# Side-chain replacements in a minibinder against a DUF493 protein

The starting design is a 65-residue helical minibinder, modelled with its first helix across the strands of a DUF493 domain-containing protein from Thermodesulfobacteriota.

Target: MMKVLQSDREGTLQEYPCDYMFKAFGPSEPHHNFVHKVHKAVNEILPVSRDALKQRPSSKGAYLCVSVVTYLHNEQQRQRIYQALQNIDGLKYLL

Starting design: MEAEVDDMVDEANLAMLDVDLGRVRSLLAQLEAEYAENGARMRPNLRDLVRIVIEEARKFLAEKQ

Computed backbone of the complex, before any changes:
């Protein structure tokens, strides 16, 4: 039940270069390794350190929000990162 | 204020995933108040996230009744 809600922020309204935060929501269970998958997906398009990631577990502990701050140079990078994040197994929500 | 609102965005989405209806209702009310009071002062990206999450939380609660 993946849901992507980012599309209303179009590239024509986004000034580059810019700081941009991606928020990915997925399972918190260790077997899914969701934080690593988010880091890997972003890092393949635009290198980021693990320090650029913030995690927030849900109250019940089953889900996790991983936030990644990036410094985007152009709209292609933004689109490629959203595409890579959408492909993560177990992704529930993407902002 | 923006750090607190950003936390509310995260928490509202996580509460929807947990299907914690009481928490979703509480966070929705808080986000609506923040948007009405401080929306014009929010960074554009955060303001857009708050608007999106408000819409999704309203839809979520309507579907769960």
């Amino acid at each position: 039940m993946m849901k992507v809600l980012q599309s209303d922020r179009e590239g024509t309204l986004q000034e580059y270069p810019c700081d941009y935060m991606f928020k990915a929501f997925g399972p918190s269970e260790p077997h899914h390794n969701f934080v690593h998958k988010v880091h890997k997906a972003v890092n393949e398009i635009l290198p980021v350190s693990r320090d650029a990631l913030k995690q927030r577990p849900s109250s019940k502990g089953a889900y996790l929000c991983v936030s990644v701050v990036t410094y985007l140079h152009n709209e292609q990078q933004r689109q490629r990162i959203y595409q890579a994040l959408q492909n993560i197994d177990g992704l529930k929500y993407l902002l | 204020m923006e750090a607190e609102v950003d936390d509310m965005v995260d928490e509202a989405n996580l509460a929807m995933l947990d299907v914690d209806l009481g928490r979703v209702r509480s966070l929705l009310a808080q986000l609506e108040a923040e948007y009405a009071e401080n929306g014009a002062r929010m960074r554009p990206n955060l303001r857009d996230l708050v608007r999106i999450v408000i819409e999704e939380a309203r839809k979520f609660l309507a579907e769960k009744q």

On helix 1, binder D6, D7, D10 and E11 face a basic patch of target K23, K54 and R56, while binder L14 and L17 meet target F25 and Y63. Helix 3 adds further contacts.

All structures and effects described here are computed, not measured. Each variant is compared with the parent, meaning the best design so far.

## M16Q/L49D

Does M16Q/L49D reduce predicted binding? Yes, sharply. Binder L49, on helix 3, rests against target K23 and L95, whereas aspartate finds no lasting partner. On helix 1, M16 grazes target Y93 and glutamine meets target L95. The pose also shifts, so lost hydrophobic packing is only one possible cause.

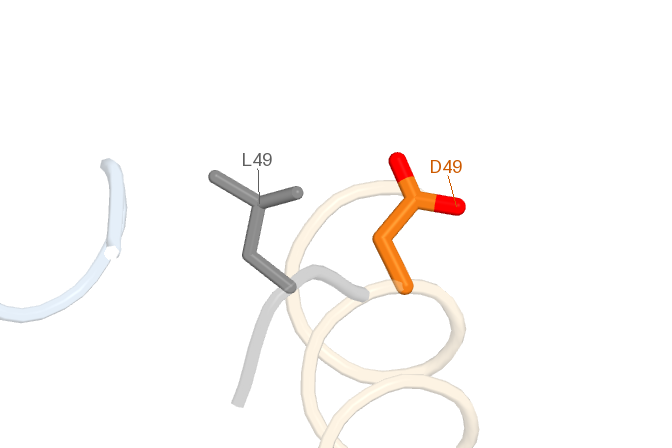
L49D, with the parent overlaid on the new pose, the old side chain gray and the new orange; target residues, blue elsewhere, are too distant to draw. Each close-up shows one of several predicted models, with close polar atoms joined by dashes; the description keeps to bonds found in a majority of the models.

## L14S/D18E

Should L14S/D18E be carried forward? No, it is predicted to undermine binding. Binder L14 nestles among target F25, R56, S58, Y63, L64 and C65, of which serine reaches only S58. Glutamate keeps most of binder D18's hydrogen bonding to the target's S58–K60 loop, making the missing leucine the likelier cause.

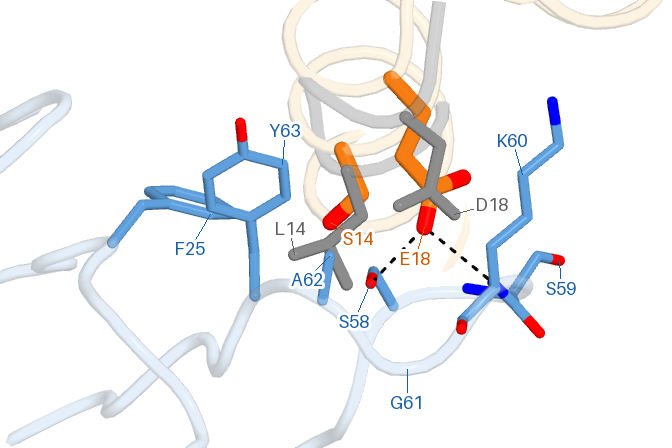
L14S/D18E beside target F25, S58, K60 and Y63.

## L14I/L17V

What is the expected impact of L14I/L17V on binding? Strongly negative. Isoleucine retains only target R56 and S58. One helical turn along, valine keeps target Y63 but trades F25 and K92 for Y93. Both replacements are hydrophobic but β-branched, which suggests that this surface needs leucine's shape and reach.

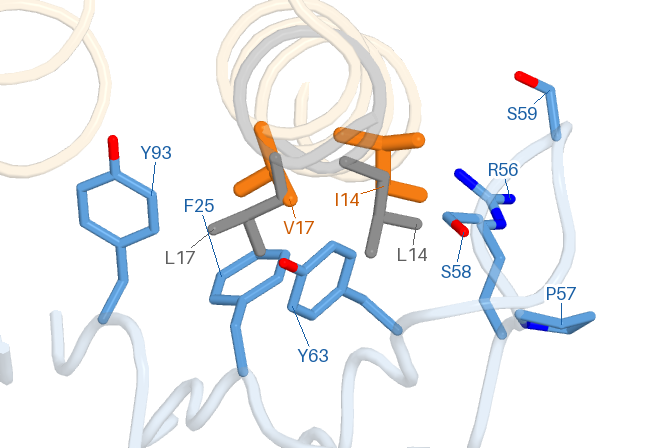
L14I/L17V near target F25, R56, S58, Y63 and Y93.

## L14P/D48E

Would L14P/D48E be worth keeping? No, modelled binding declines steeply, and no reliable pose emerges. Proline probably distorts helix 1 while removing the leucine's packing. The effect of lengthening binder D48, which lies against target R9 in the parent, cannot be separated out.

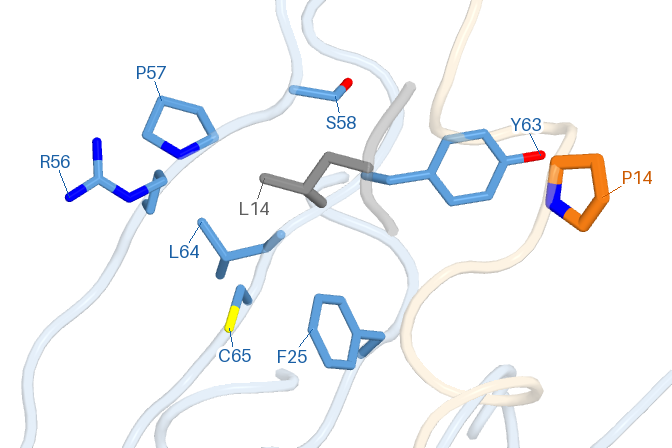
L14P overlaid on the parent's pose, near target F25, R56, Y63 and C65.

## L14S/E56R

How does L14S/E56R change predicted binding? It erodes it severely. Serine again touches only target S58. On helix 3, arginine gives up binder E56's salt bridge to target K3 and hydrogen-bonds to target Y93 and the L94 backbone. These bonds apparently cannot make up for the lost leucine.

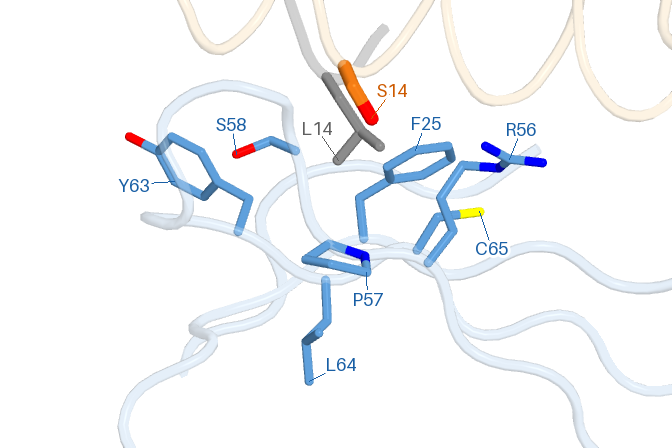
L14S facing target F25, R56, S58, Y63 and C65.

## L14V/I52M

Does L14V/I52M weaken computed binding? Yes, greatly. Valine holds only target F25 and S58, while methionine on helix 3 meets target L5 just as binder I52 does. Valine is probably too short to fill the leucine's site.

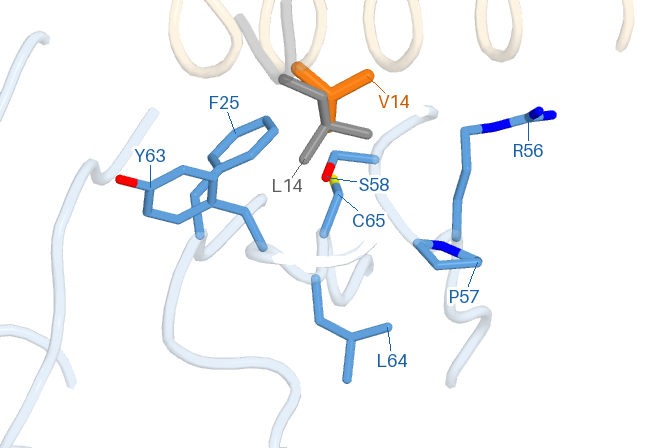
L14V with target F25, S58, Y63 and C65.

## D7E/D18L

Should D7E/D18L join the design? No, predicted binding falls heavily, and the binder's placement becomes uncertain. In the parent, binder D7 pairs with target K54 and R56, and binder D18 hydrogen-bonds to the target's S58–K60 loop. Glutamate preserves the charge, but leucine's side chain cannot hydrogen-bond, making D18L the stronger suspect.

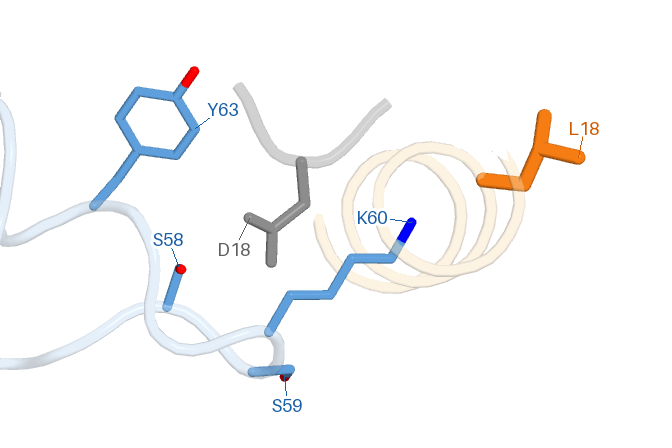
D18L overlaid on the parent's pose, beside target S58, S59, K60 and Y63.

## D6Q/L17Y

How would you describe the modelled impact of D6Q/L17Y? Very negative, with no dependable pose. Glutamine removes the charge that pairs binder D6 with target K23 and K54. Tyrosine may crowd the space binder L17 occupies beside target F25, Y63 and K92. Either could be responsible.

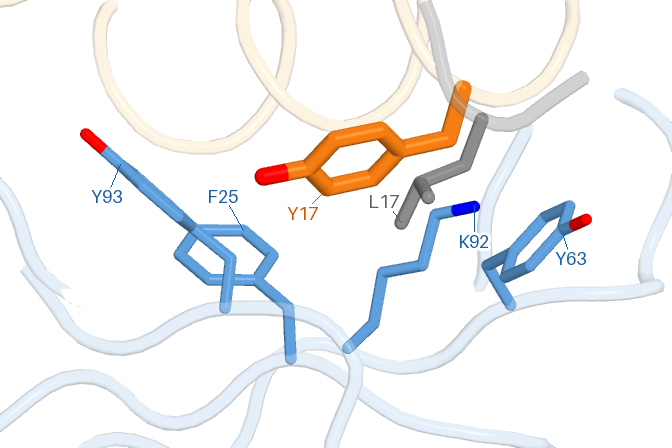
L17Y near target F25, Y63, K92 and Y93.

## E56R

Is E56R worth adopting on its own? Yes, predicted binding improves, and this variant becomes the parent. Binder position 56 leaves target K3 and L5 to lie against target Y93, whose ring may suit arginine's long, flat-tipped side chain. The gain comes despite lost helix 1 contacts, including binder D6 with target K54. It also points to serine as the liability in L14S/E56R.

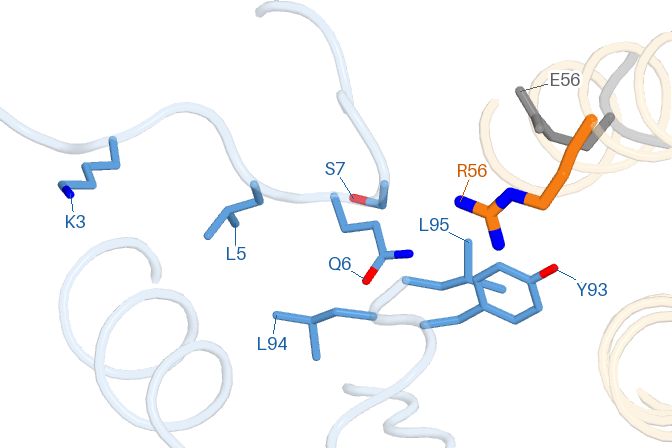
E56R with target K3, L5, Y93, L94 and L95.

## L14E/N45Q

What does L14E/N45Q do to computed binding? It weakens it drastically. Glutamate forms a salt bridge with target R56, but binder D10 loses its own, and position 14 no longer reaches target Y63, L64 or C65. Charge seems a poor substitute for packing here. On helix 3, N45Q exchanges a hydrogen bond to target Q14 for contacts with target Y20 and the M21 backbone.

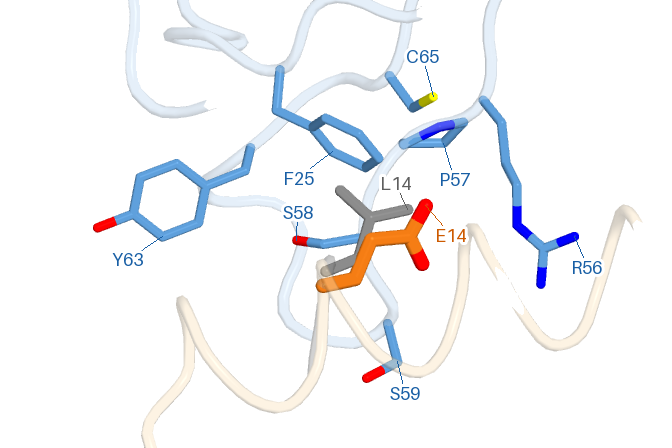
L14E beside target F25, R56, S58 and Y63.

## L14Q/L17Y

Does L14Q/L17Y lower expected affinity? Yes, by a wide margin. Both parent leucines touch target Y63, and the replacements bring polarity and bulk to that aromatic patch. This plausibly spoils the fit, though there is no trustworthy pose to inspect.

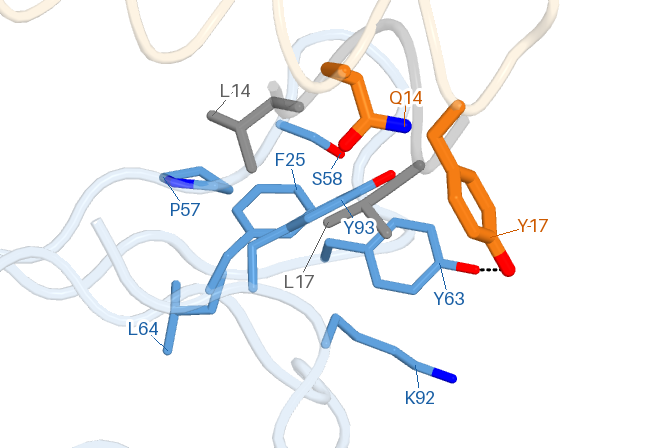
L14Q/L17Y near target F25, Y63, K92 and Y93.

## M1F/D10L

Should M1F/D10L advance? No, it is predicted to undermine binding badly. Binder position 1, in a loop, makes no stable target contact with either residue. Leucine at position 10 touches target K23, F25 and C65 but forfeits the aspartate's salt bridges to target K23 and R56, the likely source of the loss.

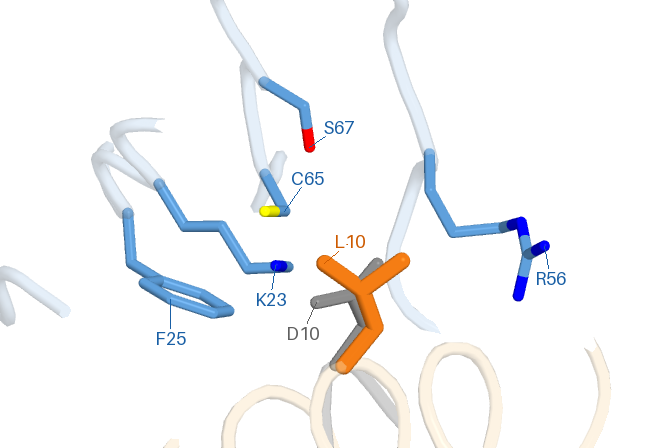
D10L among target K23, F25, R56, C65 and S67.

## E11A/V53T

What impact is E11A/V53T expected to have on binding? A positive one, so both replacements enter the parent. Alanine gives up a salt bridge to target R56, and threonine on helix 3 only brushes target L95, where valine packs. Elsewhere, binder D6 and D7 gain salt bridges to target K54, while binder D10 loses target R56. These trades do not clearly explain the gain.

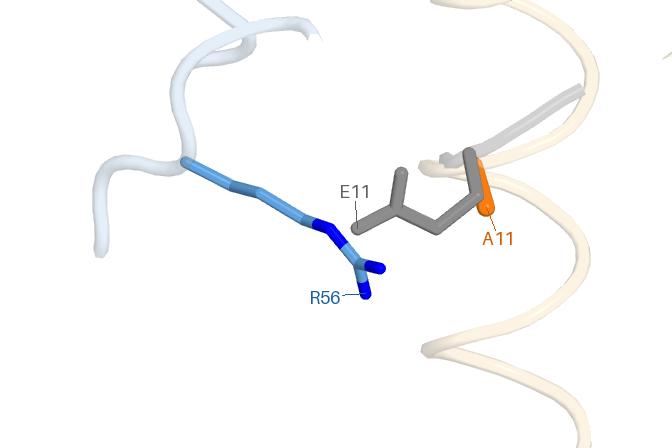
E11A beside target R56.

## D6V/V9Q

Would D6V/V9Q be worth retaining? No, modelled binding declines. Valine cannot form binder D6's salt bridges with target K23 and K54, and binder D7 and D10 also lose target K54. Glutamine at position 9 meets target L95 instead of K23. Weaker charge pairing is a plausible cause.

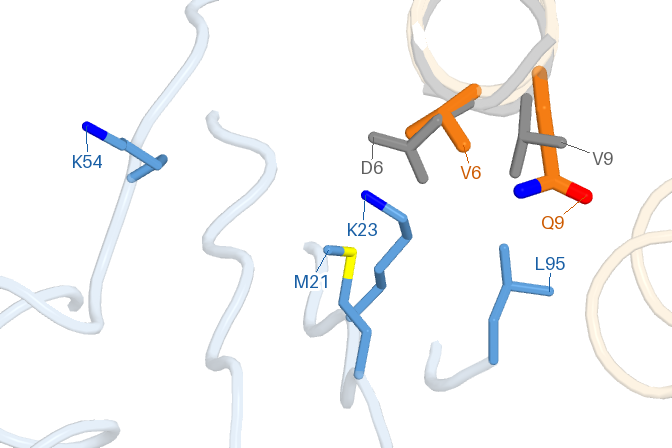
D6V/V9Q with target M21, K23, K54 and L95.

## A11E/L49N

How does A11E/L49N alter predicted binding? It boosts it, and this variant becomes the parent. The restored glutamate pairs with target R56, and binder D7 and D10 shift from target K54 toward that arginine. Asparagine at position 49 keeps target L95 but releases K23. The regrouped acids may help, although neither replacement is tested alone.

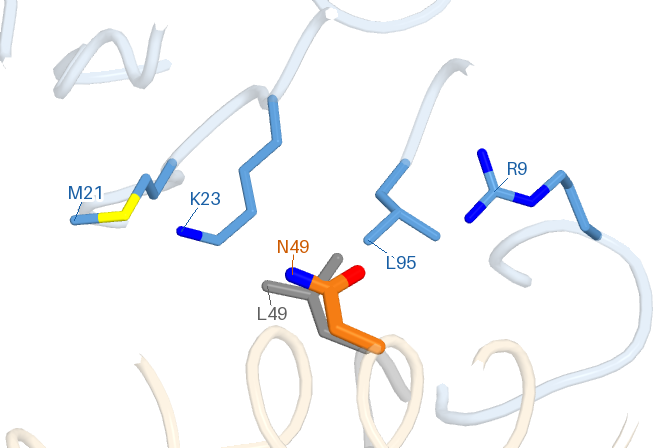
L49N near target R9, M21, K23 and L95.

## E11F/N13L

Does E11F/N13L reduce computed binding? No, it holds about level, and the parent stays. Phenylalanine lies against target R56 without a salt bridge, while leucine adds target L95 to binder N13's contacts with target F25 and Y93. Extra packing on helix 1 may offset the lost charge pairing.

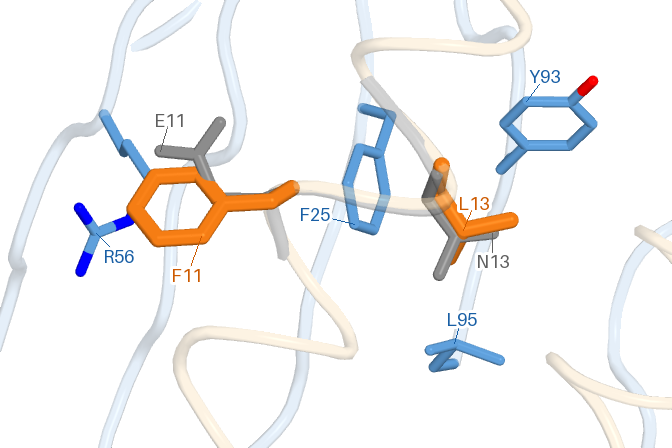
E11F/N13L with target F25, R56, Y93 and L95.

## The resulting design and what the target wants

The best design carries L49N/V53T/E56R and is predicted to bind far better than the start.

Final sequence: MEAEVDDMVDEANLAMLDVDLGRVRSLLAQLEAEYAENGARMRPNLRDNVRITIERARKFLAEKQ

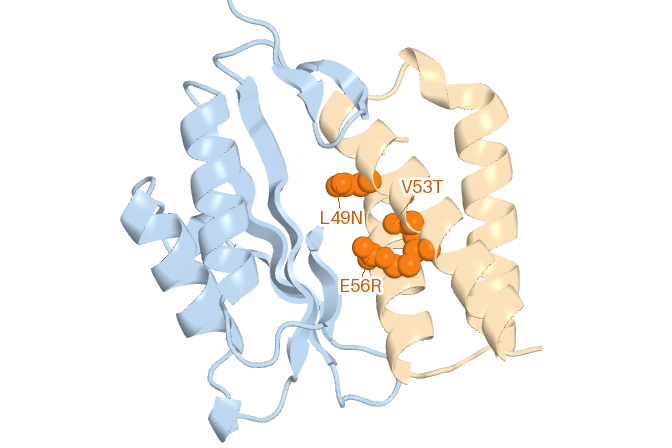
The final complex, with the target pale blue, the binder pale orange and side chains that differ from the start as orange spheres.

The predictions favor leucine at binder position 14, filling the site around target F25, Y63 and C65. Every variant replacing it fares worse, though each carries a second replacement. With the same caveat, they favor leucine at 17, aspartates at 6 and 10 for the target's basic patch, and aspartate at 18 for its S58–K60 loop. Binder position 11 is more tolerant.

On helix 3, they favor arginine at 56 against target Y93, the only replacement tested alone. Neutral polar residues at binder positions 49 and 53 accompany further gains.

The changes to avoid, by these predictions, are small, β-branched, polar or helix-breaking residues at binder position 14, valine or tyrosine at 17, loss of the acids at 6, 10 or 18, and possibly a negative charge at 49.